# Editing a minibinder against a Croceicoccus MaoC-like dehydratase domain protein

The target is the N-terminal part of a MaoC-like dehydratase domain-containing protein from Croceicoccus.

Target sequence: MNPSRNAAPPVAGQVLAAGRYAIDDAADERIRRLAKAGPRRGDEAHAGFALALALGGIGVPIRDIFERCGLDFDAGAVLGSCSVDWDRPLTVGHDYAVTATLASLNRKASRRFGAADHLILSFAIDDEDGLCATVRTTTIVPVAKAAA

Starting binder: MDIFEELFGDPKKQHIAFLLLISAAERILKEIEKEEGADKEKIKKLKKKLKELRKAFEKGDFEELKRVEIIISYEKEDGKVKASVEITLPDLE

Every structure and every effect on binding here is a computed prediction, not a measurement.

## L20I

Is the L20I mutant predicted to be the better binder?

Result: No, predicted comparable, so the starting binder remains the working design. Leucine touches target I31, G48 and L51, while isoleucine keeps only L51. Staying hydrophobic may be enough here.

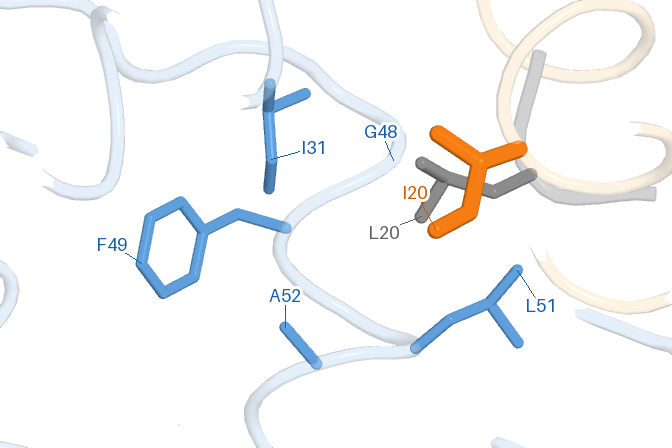
L20I near target I31, G48 and L51, with the old side chain gray, the new one orange and target residues blue. The close-ups each come from a single predicted structure, whose polar contacts are dashed; the description keeps to bonds found in a majority of the models.

## M1N, D10R, L19F and E86Y

Should this mutant be expected to gain binding?

Result: No, it is predicted to lose a great deal. The binder shifts, F19 meets target L34 instead of L79, and Y86 loses glutamate's contact with target S83. N1 only grazes the target, and R10 finds no lasting partner. No single edit can be blamed.

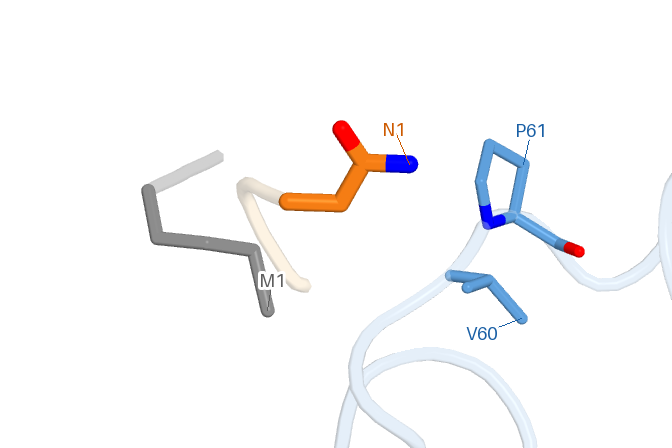
M1N near target V60 and P61, with the old binder overlaid on the new pose.

## F4Y

In what direction, if any, would F4Y move binding?

Result: Predicted binding stays about level. Phenylalanine lies against target A27, R30, I31 and L34, and tyrosine retains only L34. The added hydroxyl seems tolerated but brings no benefit.

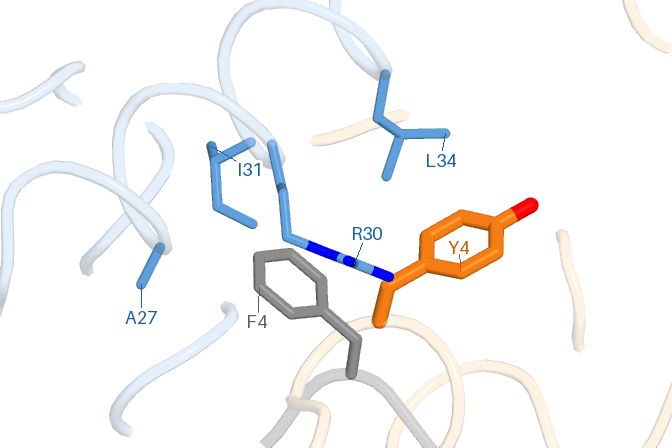
F4Y beside target A27, R30, I31 and L34.

## L21Y

Is L21Y predicted to make a better binder?

Result: No, predicted far worse. Leucine rests on target L34 and A35, whereas the mutant cannot be placed reliably. A large ring with a polar tip may fit this nonpolar spot poorly.

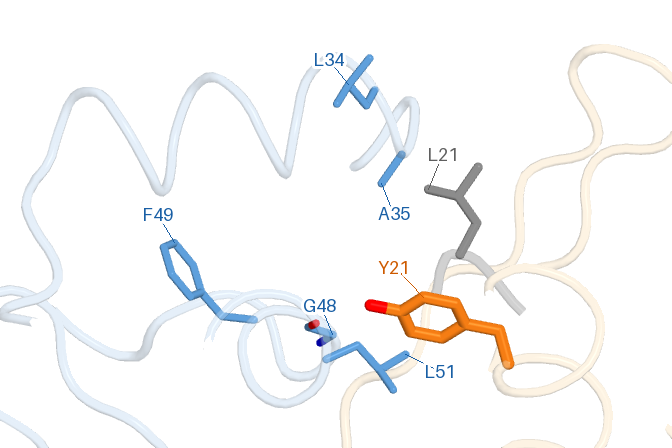
L21Y overlaid on the working design's pose, near target L34, A35 and L51.

## L21A, A83G, E86D and I87M

Should these edits count as a gain in binding?

Result: No, predicted binding falls sharply, leaving the pose uncertain. Alanine shortens the side chain facing target L34 and A35. The other edits alter the binder strand that pairs with target C82 to W86, which flexible glycine could loosen.

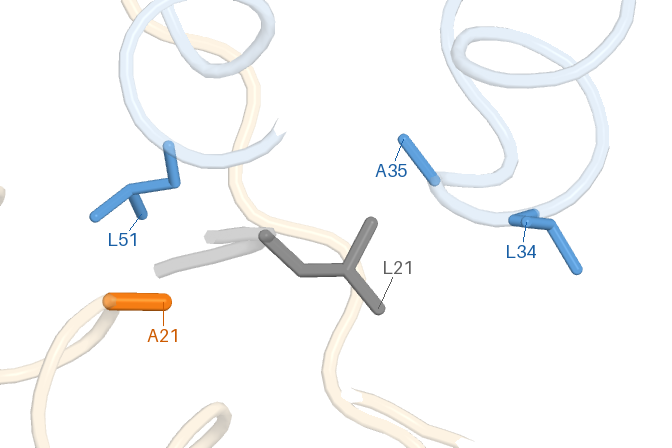
L21A overlaid on the working design's pose, near target L34, A35 and L51.

## L7V, L19A, I87T and E93Q

Which way, if any, would this mutant move binding?

Result: Far downward in the prediction, with no dependable pose. Binder L7 touches target A52 and L55, and binder L19 touches target L79, so shrinking both may cost hydrophobic contact. Positions 87 and 93 bond through their backbones, making those edits harder to interpret.

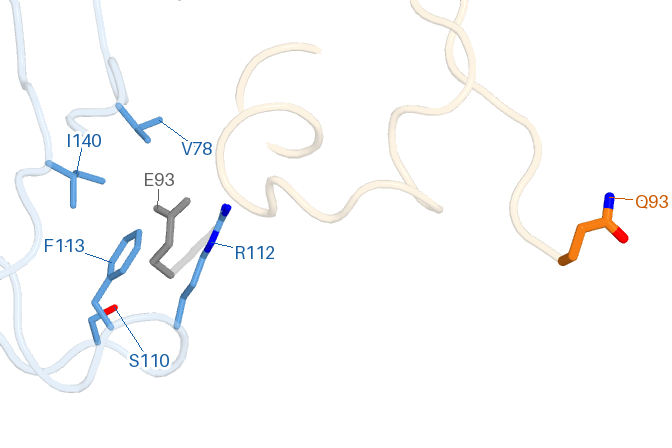
E93Q overlaid on the working design's pose, near target S110, R112 and F113.

## L21R

Is the L21R mutant predicted to bind better?

Result: No, predicted far worse, and its placement is unresolved. Arginine brings a long, charged side chain to where leucine meets target L34 and A35. Together with L21Y, this suggests a need for leucine's shape and nonpolar character.

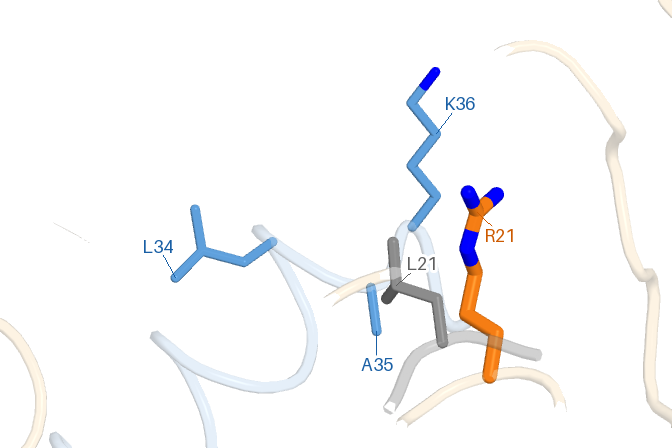
L21R beside target L34, A35 and K36.

## F4Y, K13W, A83V and E86Y

Should this combination be considered a gain in binding?

Result: No, it is predicted to lose heavily, with no trustworthy pose. F4Y is neutral alone, so suspicion falls on the other edits or their combination. These add bulk near target I62 and along the paired strand, opposite target S83 and W86.

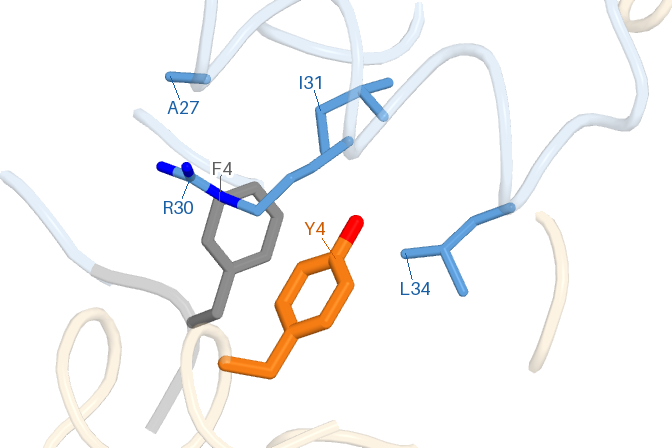
F4Y beside target A27, R30, I31 and L34.

## I3Q, F4Y, L21K and R27E

Where would these edits take binding?

Result: Steeply downward, by prediction, and the binder has no clear placement. Binder I3 normally sits against target Y21, A52, L53 and G56. Making it polar while putting a charge at binder position 21 plausibly weakens both hydrophobic contacts.

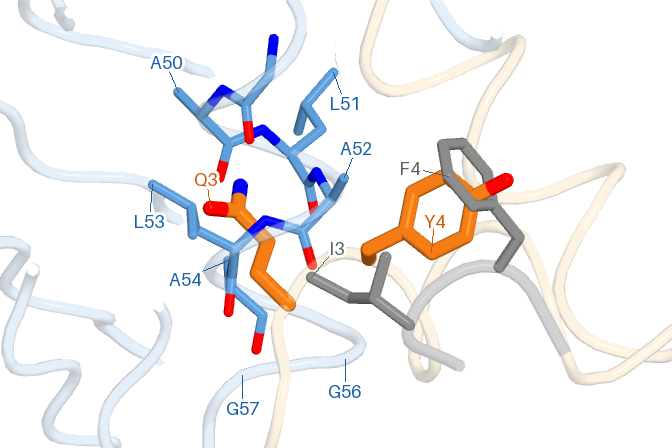
F4Y and I3Q overlaid on the working design's pose, near target A52, L53 and G56.

## H15L

Is H15L predicted to improve the binder?

Result: No, predicted worse. Histidine touches target L79, but leucine makes no lasting contact. The binder shifts, and its L7 and L20 lose target L55 and I31, respectively. A greasier side chain need not engage a greasy neighbor.

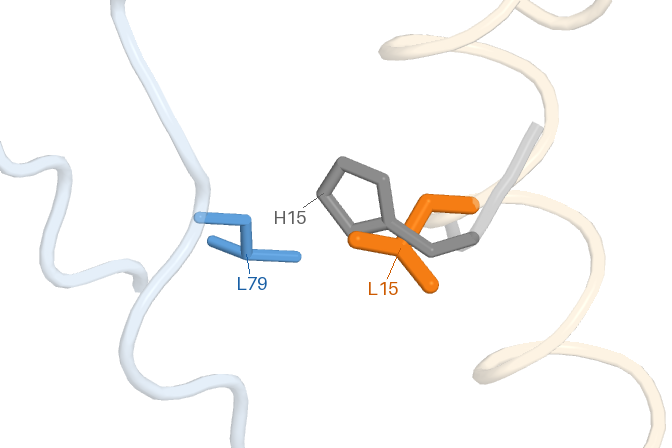
H15L beside target L79.

## E6I, L7K, L21K and A83L

Should this mutant be expected to gain binding?

Result: No, a large loss is predicted, without a credible pose. Lysines replace the leucines facing target A52 and L55 and target L34 and A35. Burying those charges is probably costly, though the edits beside target P61 and W86 may contribute.

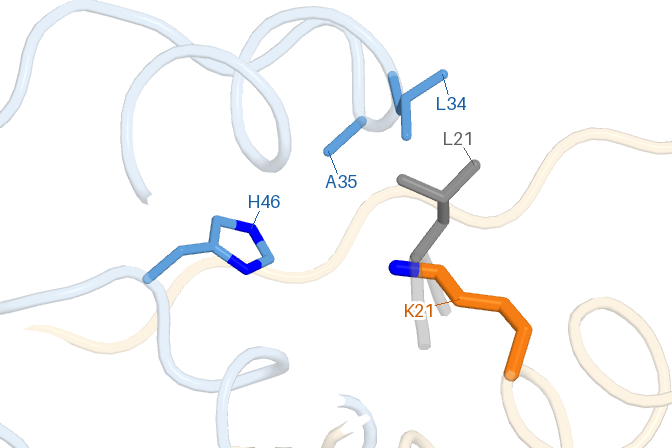
L21K overlaid on the working design's pose, near target L34, A35 and H46.

## L19A

In what direction, if any, would L19A move binding?

Result: Downward, in the prediction. Alanine appears too short to keep leucine's contact with target L79. The binder shifts and its H15 loses L79 too. New contacts, binder F18 with target L34 and a salt bridge from binder K82 to target D87, do not compensate.

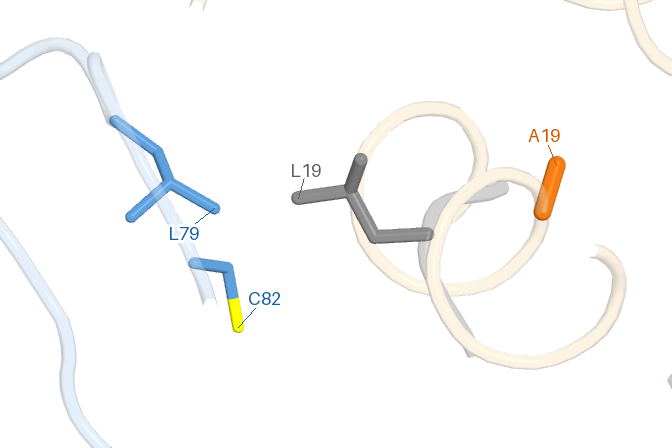
L19A beside target L79 and C82.

## L7R

Is the L7R mutant predicted to be the better binder?

Result: No, predicted far worse. Leucine's contacts with target A52 and L55 vanish, arginine finds no stable partner, and the binder adopts a different pose. This nonpolar patch probably cannot accommodate a charge.

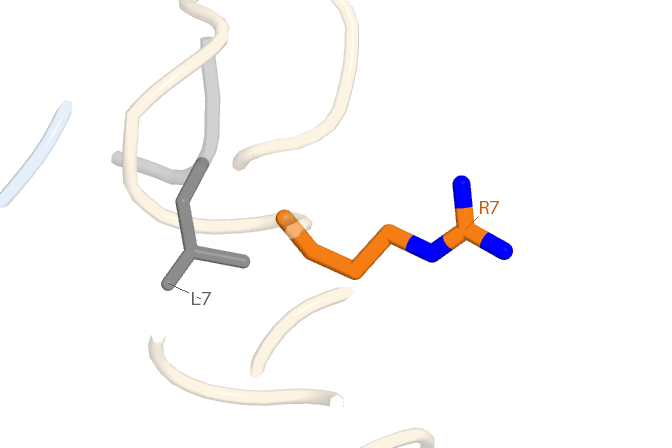
L7R, with the old binder overlaid on the new pose and no target residue close enough to draw.

## F18Y, S23D, L92Y and E93I

Should this set be considered a gain in binding?

Result: Yes, it is predicted to gain, and it becomes the working design. Where F18 had no lasting contact, Y18 lies against target L79 and C82 and hydrogen bonds to the L79 backbone. D23, replacing a serine that only brushed target W86, hydrogen bonds to target H46.

At the binder's tail, Y92 settles against target V78 and R112, which leucine only skimmed. I93 trades a backbone hydrogen bond with target R111 for contact with G80 and I140. Binder H15 lets go of target L79, so that particular contact seems dispensable here. The edits arrive together and share the credit.

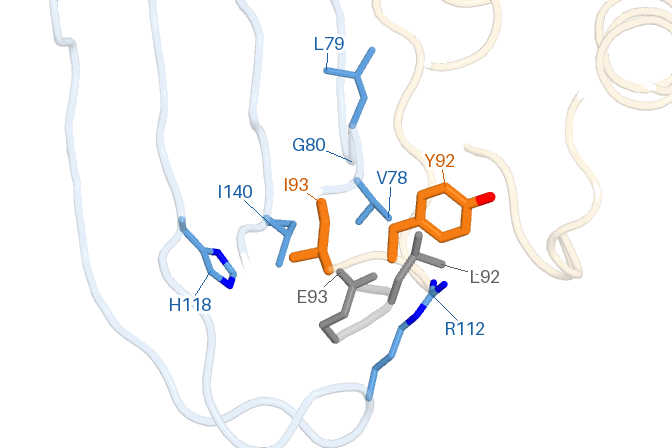
E93I and L92Y near target V78, G80, R112 and I140, with the old binder overlaid on the new pose.

## D10F

Which way, if any, would D10F move binding?

Result: Upward, by prediction, and D10F joins the working design. Aspartate touches target F73, whereas phenylalanine nestles among target L55, I62, F66 and L79. Replacing a charge with an aromatic ring in this hydrophobic pocket likely explains the gain. Binder L7 gives up target L55, but binder M1 gains target V60 and P61, and binder E6 hydrogen bonds to the backbone of target I62.

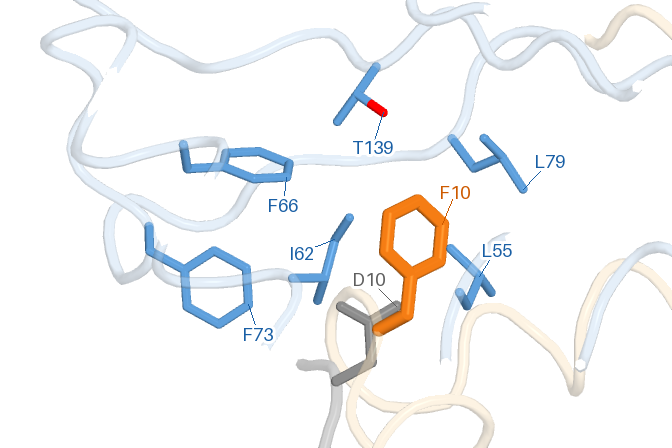
D10F among target L55, I62, F66, F73 and L79.

## M1Y, I3Q, P11W and D91W

Is this mutant predicted to bind better?

Result: No, predicted far worse, so the working design stands. Y1 loses methionine's contacts with target V60 and P61. Q3 only brushes target Y21, giving up isoleucine's hold on A52, L53 and G56. W11 reaches target L55 instead of A77, and W91 remains marginal. Binder F10 also slips off target L79, suggesting a wider disturbance.

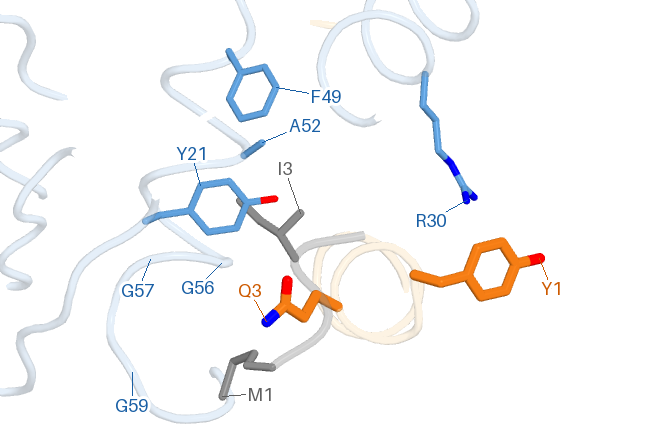
I3Q and M1Y near target Y21, R30, A52 and G56.

## F10L, D23T, E63W and Y92L

Should these edits count as a gain in binding?

Result: No, predicted binding drops sharply and the pose becomes uncertain, so none is kept. The edits remove the ring in the target's L55 pocket, the aspartate bonded to target H46, the glutamate paired with target R112 and the tyrosine against target V78 and G80. Any of these could matter.

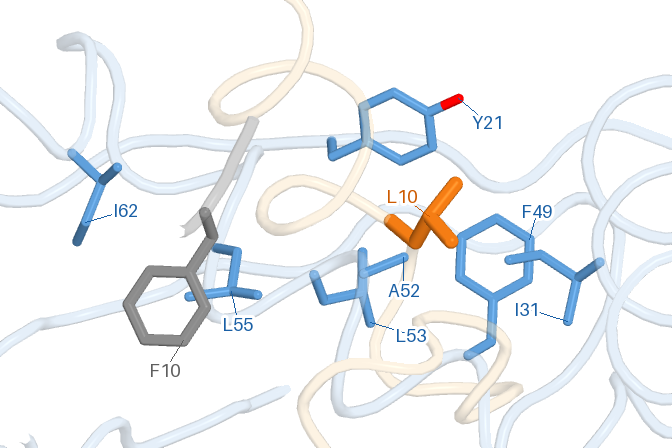
F10L overlaid on the working design's pose, near target A52, L55 and I62.

## The final design

The best design carries D10F, F18Y, S23D, L92Y and E93I. It is predicted to bind far better than the starting binder, with a confidently modelled interface.

Final binder: MDIFEELFGFPKKQHIAYLLLIDAAERILKEIEKEEGADKEKIKKLKKKLKELRKAFEKGDFEELKRVEIIISYEKEDGKVKASVEITLPDYI

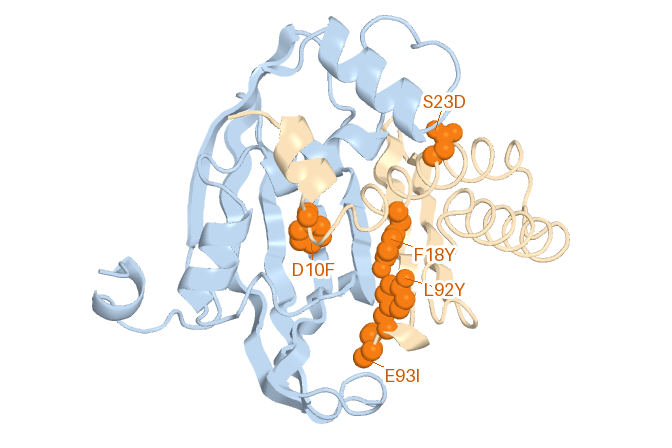
The final complex, with the target pale blue, the binder pale orange and side chains changed from the start as orange spheres.

## What this target wants

The predictions favor hydrophobic side chains against the target's helices. Binder I3 and L7 cover the area around target A52, binder F4 and F8 meet target R30 and L34, and binder F10 occupies the pocket of target L55, I62, F66 and L79. Leucine is favored at binder positions 19 and 21, the latter now touching target L51, S83 and V84. Tyrosine at binder position 4 and isoleucine at 20 appear tolerated.

Along the target's strand from G80 to W86, the models favor backbone pairing with binder residues 83 to 89, with tyrosine at 92 and isoleucine at 93 covering nearby surface. They also favor polar groups with defined partners: binder Y18 with the target L79 backbone, and binder D23 with target H46. These, like the tail edits, are supported only as a group.

The predictions argue against arginine at binder position 7 or 21, tyrosine at 21, alanine at 19 and leucine at 15. Glutamine at binder position 3 and substitutions in the pairing strand also look risky, though they appear only alongside other edits.